Target, a DUF4843 domain-containing protein from Odoribacteraceae (possibly just one domain of it): MKKILYLVIVVILLVRCDKYEMVQYDQGARINFVGDMNWANPGTFKEPYWSDDVELKYSFNFGINKQGEYLRYDTVQVGVKIMGDIANVPRKVALTTKSSEENVVNVLFPDAYYVDADTTSAVFRIVIERPAVRGTECLVELTFDYENSDFEEGLEERQVIELVIQDVVSKESWGVDDRTWEMYKDYFGTYSEAKARYVITQYGEQYGGTSFSGWFRNGYMLAMYYNMLFTDLETYKQACEEDPSKPTFIDENTGEWIEFPSQAK

Starting nanobody: QVQLVESGGGLVQVGGSLRLSCVVSGSIPDLPVMGWYRQAPGKRREMVADIIDDILIVYAGSVKGRFTISRDNAKKTSYLQMNNVKPEDTGVYYCRLESRGVYWGQGTQVTVSS

The predicted pose of the binder on its target:
Amino acid sequence: MKKILYLVIVVILLVRCDKYEMVQYDQGARINFVGDMNWANPGTFKEPYWSDDVELKYSFNFGINKQGEYLRYDTVQVGVKIMGDIANVPRKVALTTKSSEENVVNVLFPDAYYVDADTTSAVFRIVIERPAVRGTECLVELTFDYENSDFEEGLEERQVIELVIQDVVSKESWGVDDRTWEMYKDYFGTYSEAKARYVITQYGEQYGGTSFSGWFRNGYMLAMYYNMLFTDLETYKQACEEDPSKPTFIDENTGEWIEFPSQAK
Amino acid sequence: QVQLVESGGGLVQVGGSLRLSCVVSGSIPDLPVMGWYRQAPGKRREMVADIIDDILIVYAGSVKGRFTISRDNAKKTSYLQMNNVKPEDTGVYYCRLESRGVYWGQGTQVTVSS
């Protein structure tokens, strides 16, 4: 009786081990995108914080940056996570894009990325080239090219990253309202995107950031900025005559160079 | 505080070769985008080549197949190898760095003569 019971226990254990090994070899690997928590809340973490719960939506506005008109690229890290067995060889990942408008925004990436052997995740860098046309608002869908990848489709909701790419300097995008601009109209004149782009390009590094805040708190600060704006613009126009590669700032409302009003009063 | 210094410019015969170098100095956290731009007299400064993280390279169509951009991260240096040069390659060549800011070198003259 003891010998029969021992044989039955050994047989049961052997069957379970074989079954689990066979299941591993029969499953294909599937791939998902993983988002960075900083995409929804920029600057919250110093490094990317990868999470399965983050909406796969990345937004960037080239118009709102410290470098102004000199910026050409935005670099973005994107995460991937594998469902299925670990492999002992590198596995290929190819990406592709679909744009709302053809040839408006170039998203650049190599022909292939790789998930390293013995890993189940990777981080890839893509590059977004600044659109040639200012005022651009474009939606680009970043997806897997499964035919040129070693993975199949994973979870339906984790297969597309929505890239919302803008090059816009509206009052809203710059963080100024109509009432605030009207209050300082004697210093800046009528709002134009070109004026905003000029201010960001010339002073974004010096006065920091992508917002209008702090520039116009009181009359003393305004008078100081106005003298800077008026004087610097004339010098800058002269520099543009000597160097045609410098960005020019043509007011969209007039078709002429931007101007700041004189403080004759 | 960040400085870009170009070298290697000069005279070169049509069909010849020239190698430009740009050394980055100063306090800078990383060098994600290094590039070369050029300006002929009376023309706008145009992109020649950009290299991002030494894996993604973008060339102007007019130089593709003739010029090669590369970088040495240990030396904080980018290189532009110019082969089979043409008269239209004449101009001032500027090194560019995009890293939490946009930085330019002072430029080096390249003159292609027949």
């Amino acid at each position: 009786m003891k010998k029969i019971l021992y044989l039955v226990i050994v047989v049961i254990l052997l069957v379970r081990c074989d079954k689990y090994e066979m299941v591993q070899y029969d499953q294909g690997a599937r791939i998902n995108f993983v988002g960075d928590m900083n995409w929804a809340n920029p600057g919250t973490f110093k490094e990317p914080y990868w999470s399965d719960d983050v909406e796969l939506k990345y937004s960037f506005n080239f118009g709102i940056n410290k470098q102004g008109e000199y910026l050409r690229y935005d670099t973005v890290q994107v995460g991937v996570k594998i469902m299925g067995d670990i492999a002992n060889v590198p596995r290929k990942v190819a990406l592709t894009t679909k744009s709302s408008e053809e040839n408006v925004v170039n998203v650049l990436f190599p022909d292939a990325y790789y998930v390293d052997a013995d890993t189940t995740s990777a981080v890839f860098r893509i590059v977004i080239e600044r659109p040639a046309v200012r005022g651009t608002e474009c939606l680009v869908e970043l997806t897997f090219d499964y035919e040129n990848s070693d993975f199949e489709e994973g979870l339906e909701e984790r297969q597309v990253i929505e890239l919302v790419i803008q090059d816009v300097v509206s009052k809203e995008s710059w963080g100024v309202d109509d009432r605030t601009w009207e209050m300082y109209k004697d210093y800046f004149g009528t709002y134009s995107e070109a004026k905003a782009r000029y201010v960001i390009t010339q002073y974004g590094e010096q006065y920091g950031g992508t917002s209008f805040s702090g520039w116009f708190r009181n009359g003393y600060m305004l008078a100081m900025y106005y003298n800077m704006l008026f004087t610097d613009l004339e010098t800058y126009k002269q520099a543009c005559e000597e160097d045609p590669s410098k960005p020019t700032f043509i007011d969209e409302n007039t078709g002429e160079w931007i101007e700041f009003p004189s403080q004759a009063k | 505080q960040v400085q870009l210094v170009e070298s290697g410019g000069g005279l070169v015969q049509v069909g010849g070769s020239l190698r430009l170098s740009c050394v980055v100095s100063g306090s800078i956290p990383d060098l994600p985008v290094m590039g070369w731009y050029r300006q002929a007299p009376g023309k706008r400064r145009e992109m020649v080549a950009d290299i991002i993280d030494d894996i993604l390279i973008v060339y102007a169509g007019s130089v593709k197949g003739r010029f090669t951009i590369s970088r040495d991260n240990a030396k904080k240096t980018s290189y532009l190898q110019m082969n089979n040069v043409k008269p239209e390659d004449t101009g001032v060549y500027y090194c560019r760095l995009e890293s939490r800011g946009v930085y330019w070198g002072q430029g080096t003259q390249v003159t292609v003569s027949s």

The site spans three patches on the target: the stretch from Gln67 to Thr75, the neighbouring Leu108, Phe109, Arg125 and Val127, and a loop around Asp243. The nanobody meets the first mainly with CDR3, the second with CDR2 and the third with its framework. Numbering is sequential along each chain.

All structures and outcomes here come from computation, so stronger or weaker binding is always a prediction. Each variant is compared with its parent, the best design up to that point. Mutations are always in the binder.

## Variant 1: E98I

Glu98 in CDR3 lies against the target's Leu71 and Tyr73 and hydrogen-bonds to the backbone of Arg72 and Tyr73. With isoleucine here, the modelled interaction gets weaker, and the parent stays. No reliable bound structure emerges. An all-hydrocarbon side chain cannot satisfy those backbone groups, which is the likely cost.

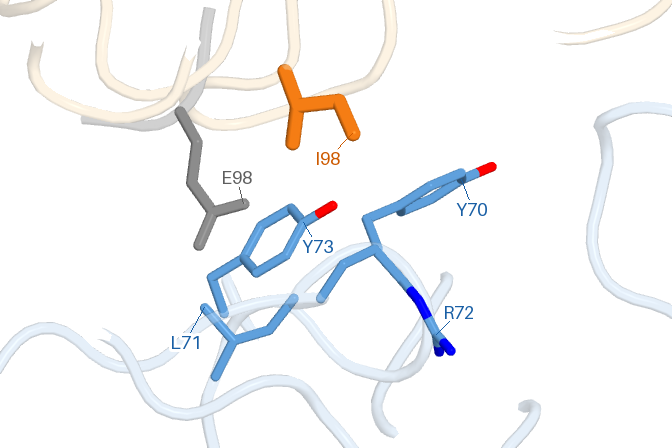
E98I beside the target's Tyr70 to Tyr73, with the old side chain gray, the new one orange and target residues blue. Dashes in these pictures mark polar contacts in a single prediction; the text counts only contacts that most of the models share.

## Variant 2: P32F+R100L

Pro32 in CDR1 has no consistent contact, while Arg100 in CDR3 bonds through its backbone to the target's Gln67. The pair strengthens the modelled interaction and becomes the parent. Phe32 rests on the target's Tyr73 and Thr75, Leu100 keeps the backbone bond, and the binder's Ile52 now reaches Tyr73. Extra packing around that ring may help, though the two mutations cannot be separated.

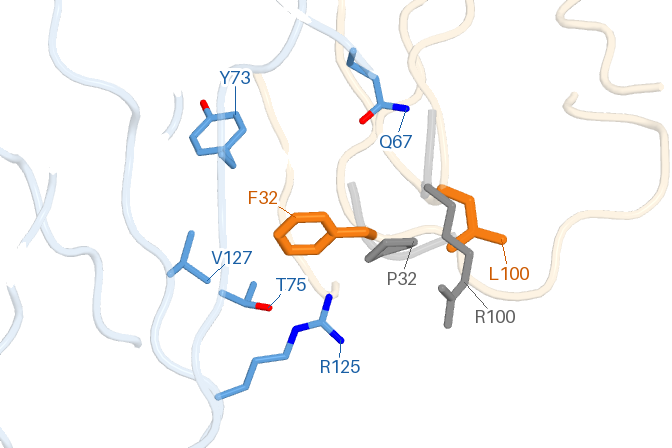
P32F+R100L with the target's Gln67, Tyr73 and Thr75.

## Variant 3: F32P+L56I

Phe32 covers the target's Tyr73 and Thr75, and Leu56 in CDR2 touches Leu108, Phe109, Pro110 and Val127. The modelled interaction is essentially unchanged, so the parent is kept. Pro32 gives up the phenylalanine's contacts, and Ile56 touches the same residues as leucine. Either Phe32 matters little or the mutations offset each other.

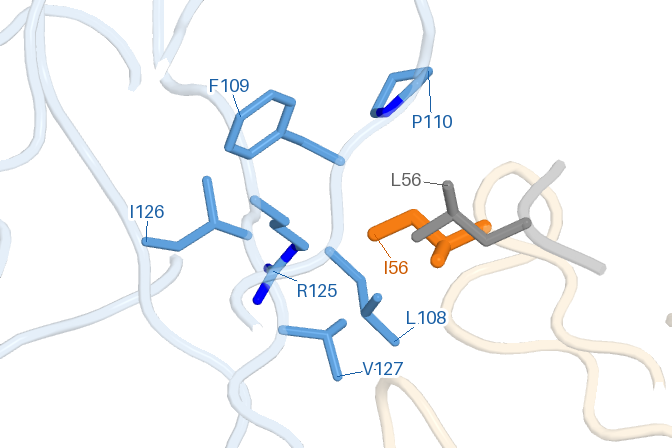
L56I beside the target's Leu108, Phe109, Pro110 and Val127.

## Variant 4: L56A

Leu56, still on the target's Leu108, Phe109, Pro110 and Val127, is trimmed to alanine. The modelled interaction gets stronger, and this is the new parent. Ala56 touches only Leu108, but the binder's Ile55 settles onto Phe109, Arg125 and Val127. The small side chain probably lets its neighbour take over the patch, outweighing a lost salt bridge between the binder's Asp30 and Arg125.

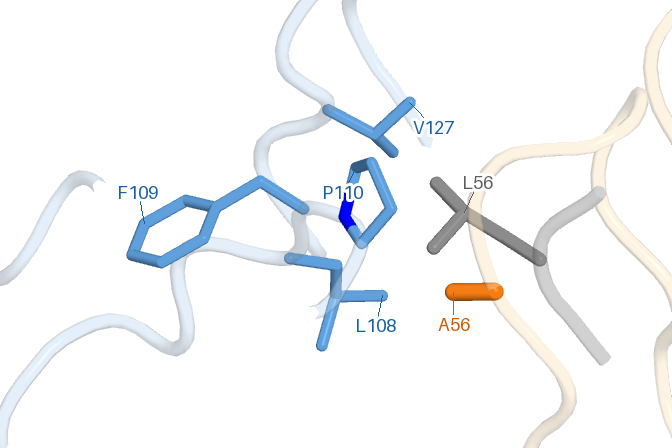
L56A with the target's Leu108, Phe109, Pro110 and Val127.

## Variant 5: D53A+V102P

Asp53 in CDR2 forms a salt bridge with the target's Arg125, and Val102 in CDR3 leans on Tyr70. Changing both weakens the modelled interaction, so neither is kept. Ala53 only grazes Arg125, while Pro102 still meets Tyr70. The binder's Phe32, Ile55 and Arg96 also lose some packing. The missing charge pair is a plausible cause, but so is proline's restricted backbone.

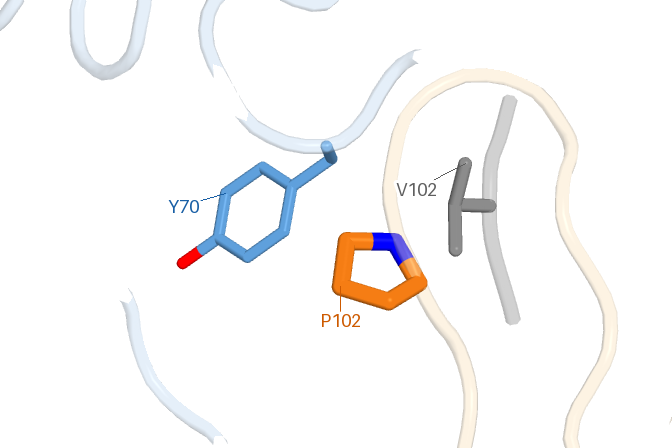
V102P next to the target's Tyr70.

## Variant 6: R96W

Arg96 in CDR3 hydrogen-bonds to the backbone of the target's Tyr70 and lies against Arg72. Tryptophan makes the modelled interaction much weaker, and the parent stands. Trp96 contacts Arg72 and Tyr73 but loses the hydrogen bond. That bond seems worth more than aromatic bulk, even though arginine puts two positive charges close together.

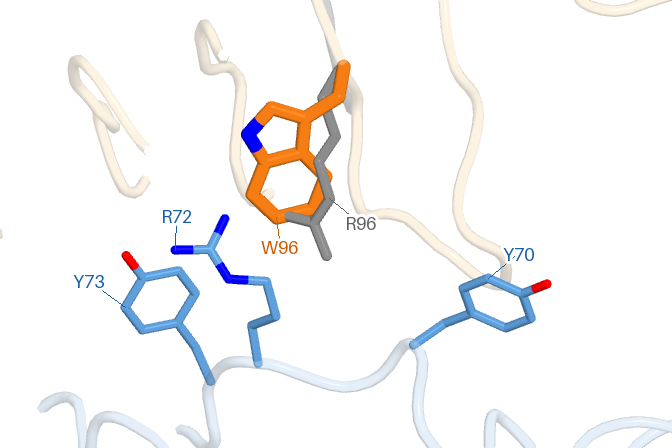
R96W with the target's Tyr70, Arg72 and Tyr73.

## Variant 7: V33I+D53L

Val33 in CDR1 sits on the target's Tyr73, and Asp53 pairs with Arg125. A large drop in the modelled interaction follows, and both mutations are discarded. Ile33 still touches Tyr73, while Leu53 meets Arg125 without a salt bridge. The binder's Val58 and Glu98 gain contacts, but Phe32 leaves Tyr73, Arg96 leaves Arg72 and Leu100 loses its bond to Gln67. Either mutation could be responsible.

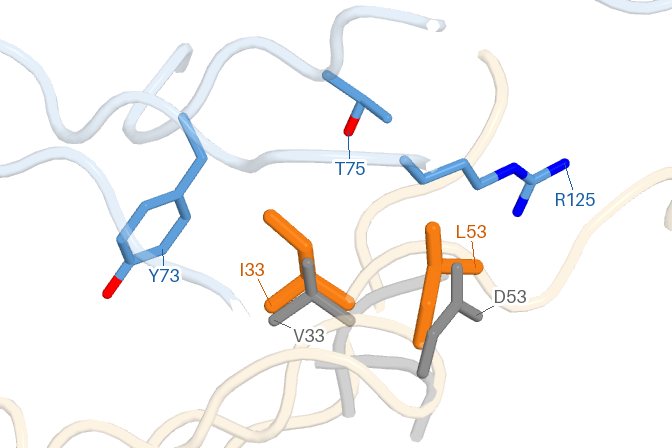
V33I+D53L with the target's Tyr73, Thr75 and Arg125.

## Variant 8: I55Y

Ile55 in CDR2 nestles against the target's Phe109, Arg125 and Val127. The modelled interaction is far weaker with tyrosine, leaving the parent in place. Tyr55 touches Pro110 instead, and the binder's Val58 picks up Leu108. The long, flat ring apparently cannot fit where the compact isoleucine does.

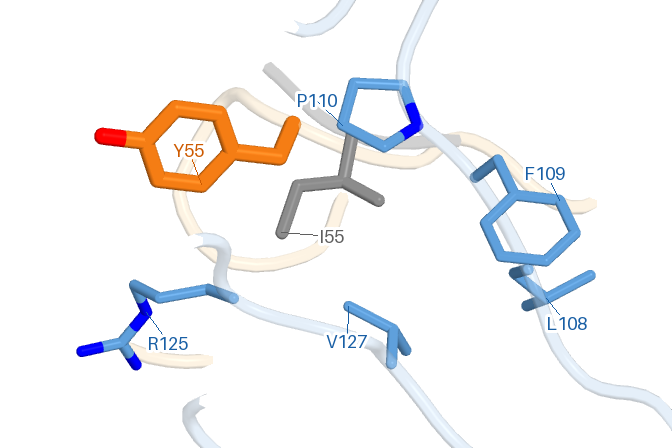
I55Y among the target's Phe109, Pro110, Arg125 and Val127.

## Variant 9: I55W+E98W

Tryptophans replace both Ile55, on the target's Phe109, Arg125 and Val127, and Glu98, bonded to the backbone of Arg72 and Tyr73. The modelled interaction weakens sharply, and the parent is retained. The complex can no longer be placed with confidence. Both positions have already fared badly in single substitutions, so either bulky ring might be enough.

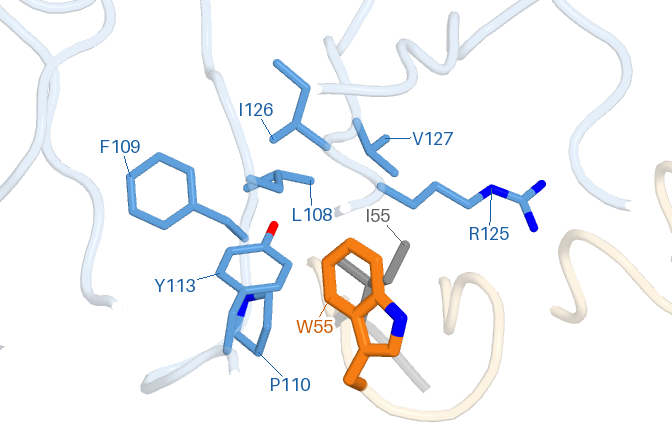
I55W near the target's Phe109, Arg125 and Val127.

## Variant 10: E98Q+L100S

Glu98 holds the backbone of the target's Arg72 and Tyr73, and Leu100 makes a backbone bond to Gln67. This time the modelled interaction strengthens, giving a new parent. Gln98 preserves the hydrogen bonds without a charge, and Ser100 just brushes Gln67 and Glu205. Glutamine may be easier to bury than glutamate, or serine may suit an exposed spot better than leucine. Neither is tested alone.

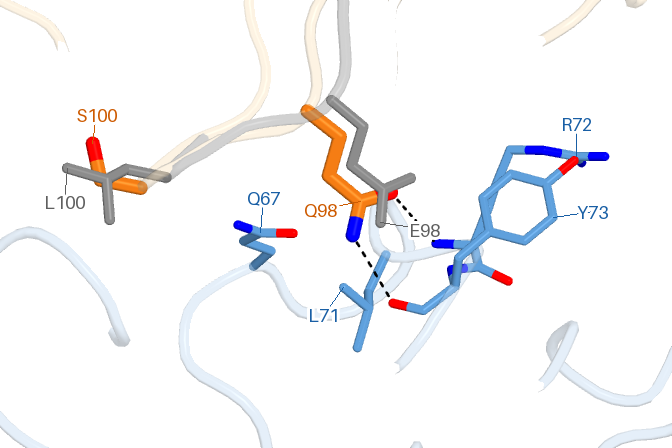
E98Q+L100S with the target's Gln67, Leu71, Arg72 and Tyr73.

## Variant 11: A56H

Ala56 touches only the target's Leu108. Histidine leaves the modelled interaction much weaker and is dropped. His56 spreads over Leu108, Phe109, Pro110 and Val127, while the binder's Ile55 loses Phe109, Arg125 and Val127. This mirrors L56A and suggests that positions 55 and 56 compete for one patch.

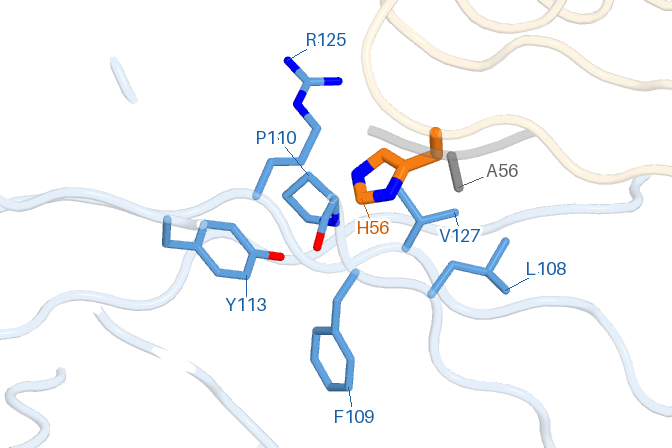
His56 in place of alanine, with the target's Leu108, Phe109, Pro110 and Val127.

## Variant 12: V33I

Val33, on the target's Tyr73, now gains a methylene group with no accompanying mutation. The modelled interaction becomes far weaker, so valine stays. Ile33 keeps the contact, but the binder's Phe32 comes off Tyr73, as in variant 7. The space seems too tight for isoleucine, and V33I alone could explain that earlier result.

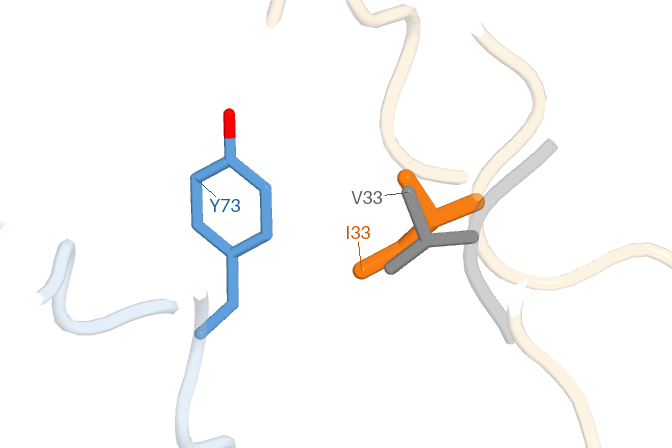
V33I against the target's Tyr73.

## Variant 13: S99E

Ser99 in CDR3 bonds through its backbone to the target's Gln67. Glutamate greatly weakens the modelled interaction and is not carried forward. The backbone bond survives, and the binder's distant Ile55 loses Phe109. These contacts offer no clear explanation for so large a drop.

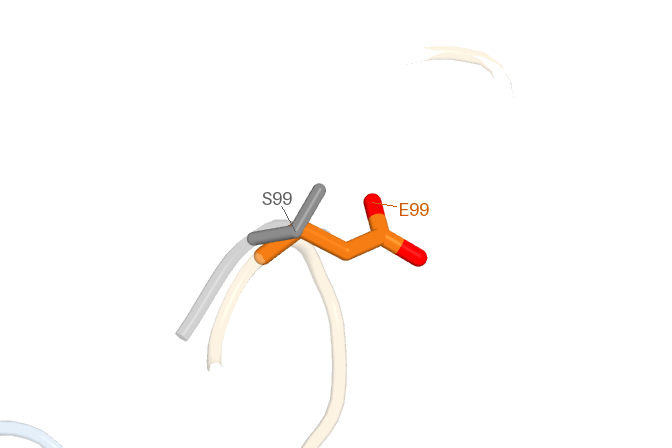
S99E, with no target residue close enough to be drawn.

## Variant 14: I55N

Ile55, on the target's Phe109, Arg125 and Val127, becomes the similarly sized but polar asparagine. The result is a much weaker modelled interaction, and the parent is unchanged. No dependable binding arrangement is found. Together with the aromatic substitutions, this suggests the patch needs a side chain that is both compact and hydrophobic.

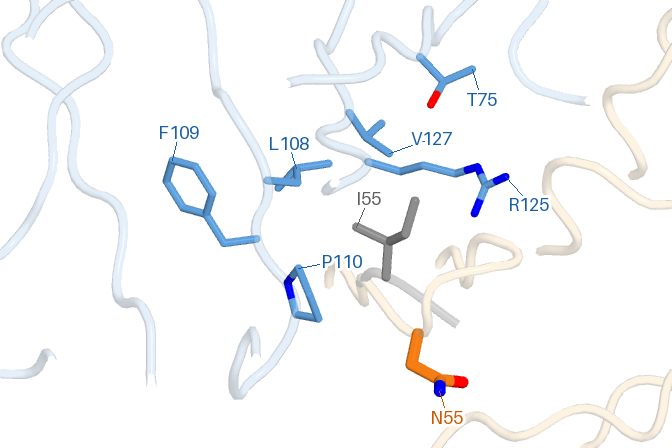
I55N with the target's Phe109, Arg125 and Val127.

## Variant 15: V102I

Val102 rests on the target's Tyr70. With isoleucine the modelled interaction gets stronger, and the mutation is kept. Ile102 touches Gln67 as well as Tyr70. Unlike position 33, this spot seems to have room for an extra carbon.

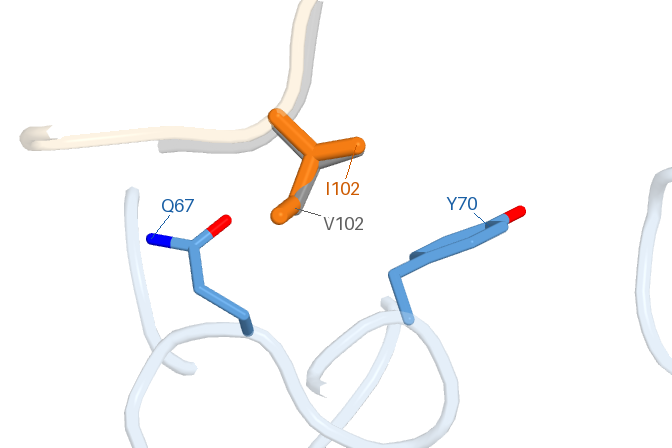
V102I beside the target's Gln67 and Tyr70.

## What the predictions favor

The best design is variant 15, which carries P32F+L56A+E98Q+R100S+V102I relative to the start. Its modelled interaction is far stronger than the starting nanobody's, and its interface is predicted with confidence.

Final sequence: QVQLVESGGGLVQVGGSLRLSCVVSGSIPDLFVMGWYRQAPGKRREMVADIIDDIAIVYAGSVKGRFTISRDNAKKTSYLQMNNVKPEDTGVYYCRLQSSGIYWGQGTQVTVSS

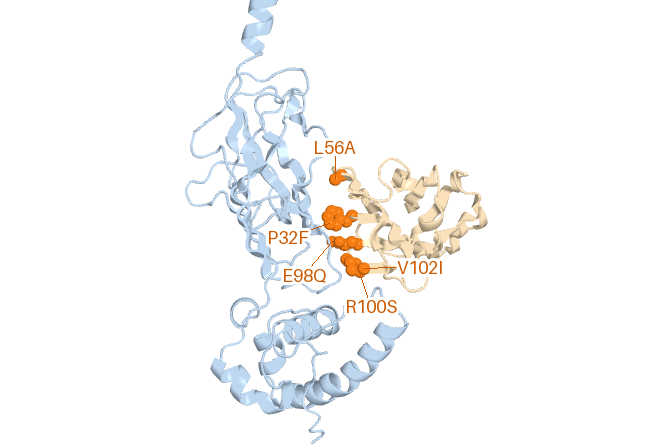
The final complex, with the target pale blue, the binder pale orange and side chains that differ from the start as orange spheres.

Along the target's Tyr70 to Tyr73, the predictions favor polar side chains that bond to the backbone: arginine at binder position 96, and glutamine or glutamate at 98. Tyr73 suits close packing from Val33, with Phe32 alongside but of unproven benefit, and Tyr70 and Gln67 suit Ile102. On the Phe109 and Val127 patch, the preferred pairing is isoleucine at 55 with a small residue at 56.

The binder's Asp50, Asp53 and Arg45 form salt bridges with the target's Arg72, Arg125 and Asp243, respectively. They look worth keeping, though none is tested alone. The predictions argue against aromatic or polar replacements at 55, bulk at 56, isoleucine at 33, glutamate at 99, and trading the hydrogen bonds at 96 or 98 for hydrophobic side chains.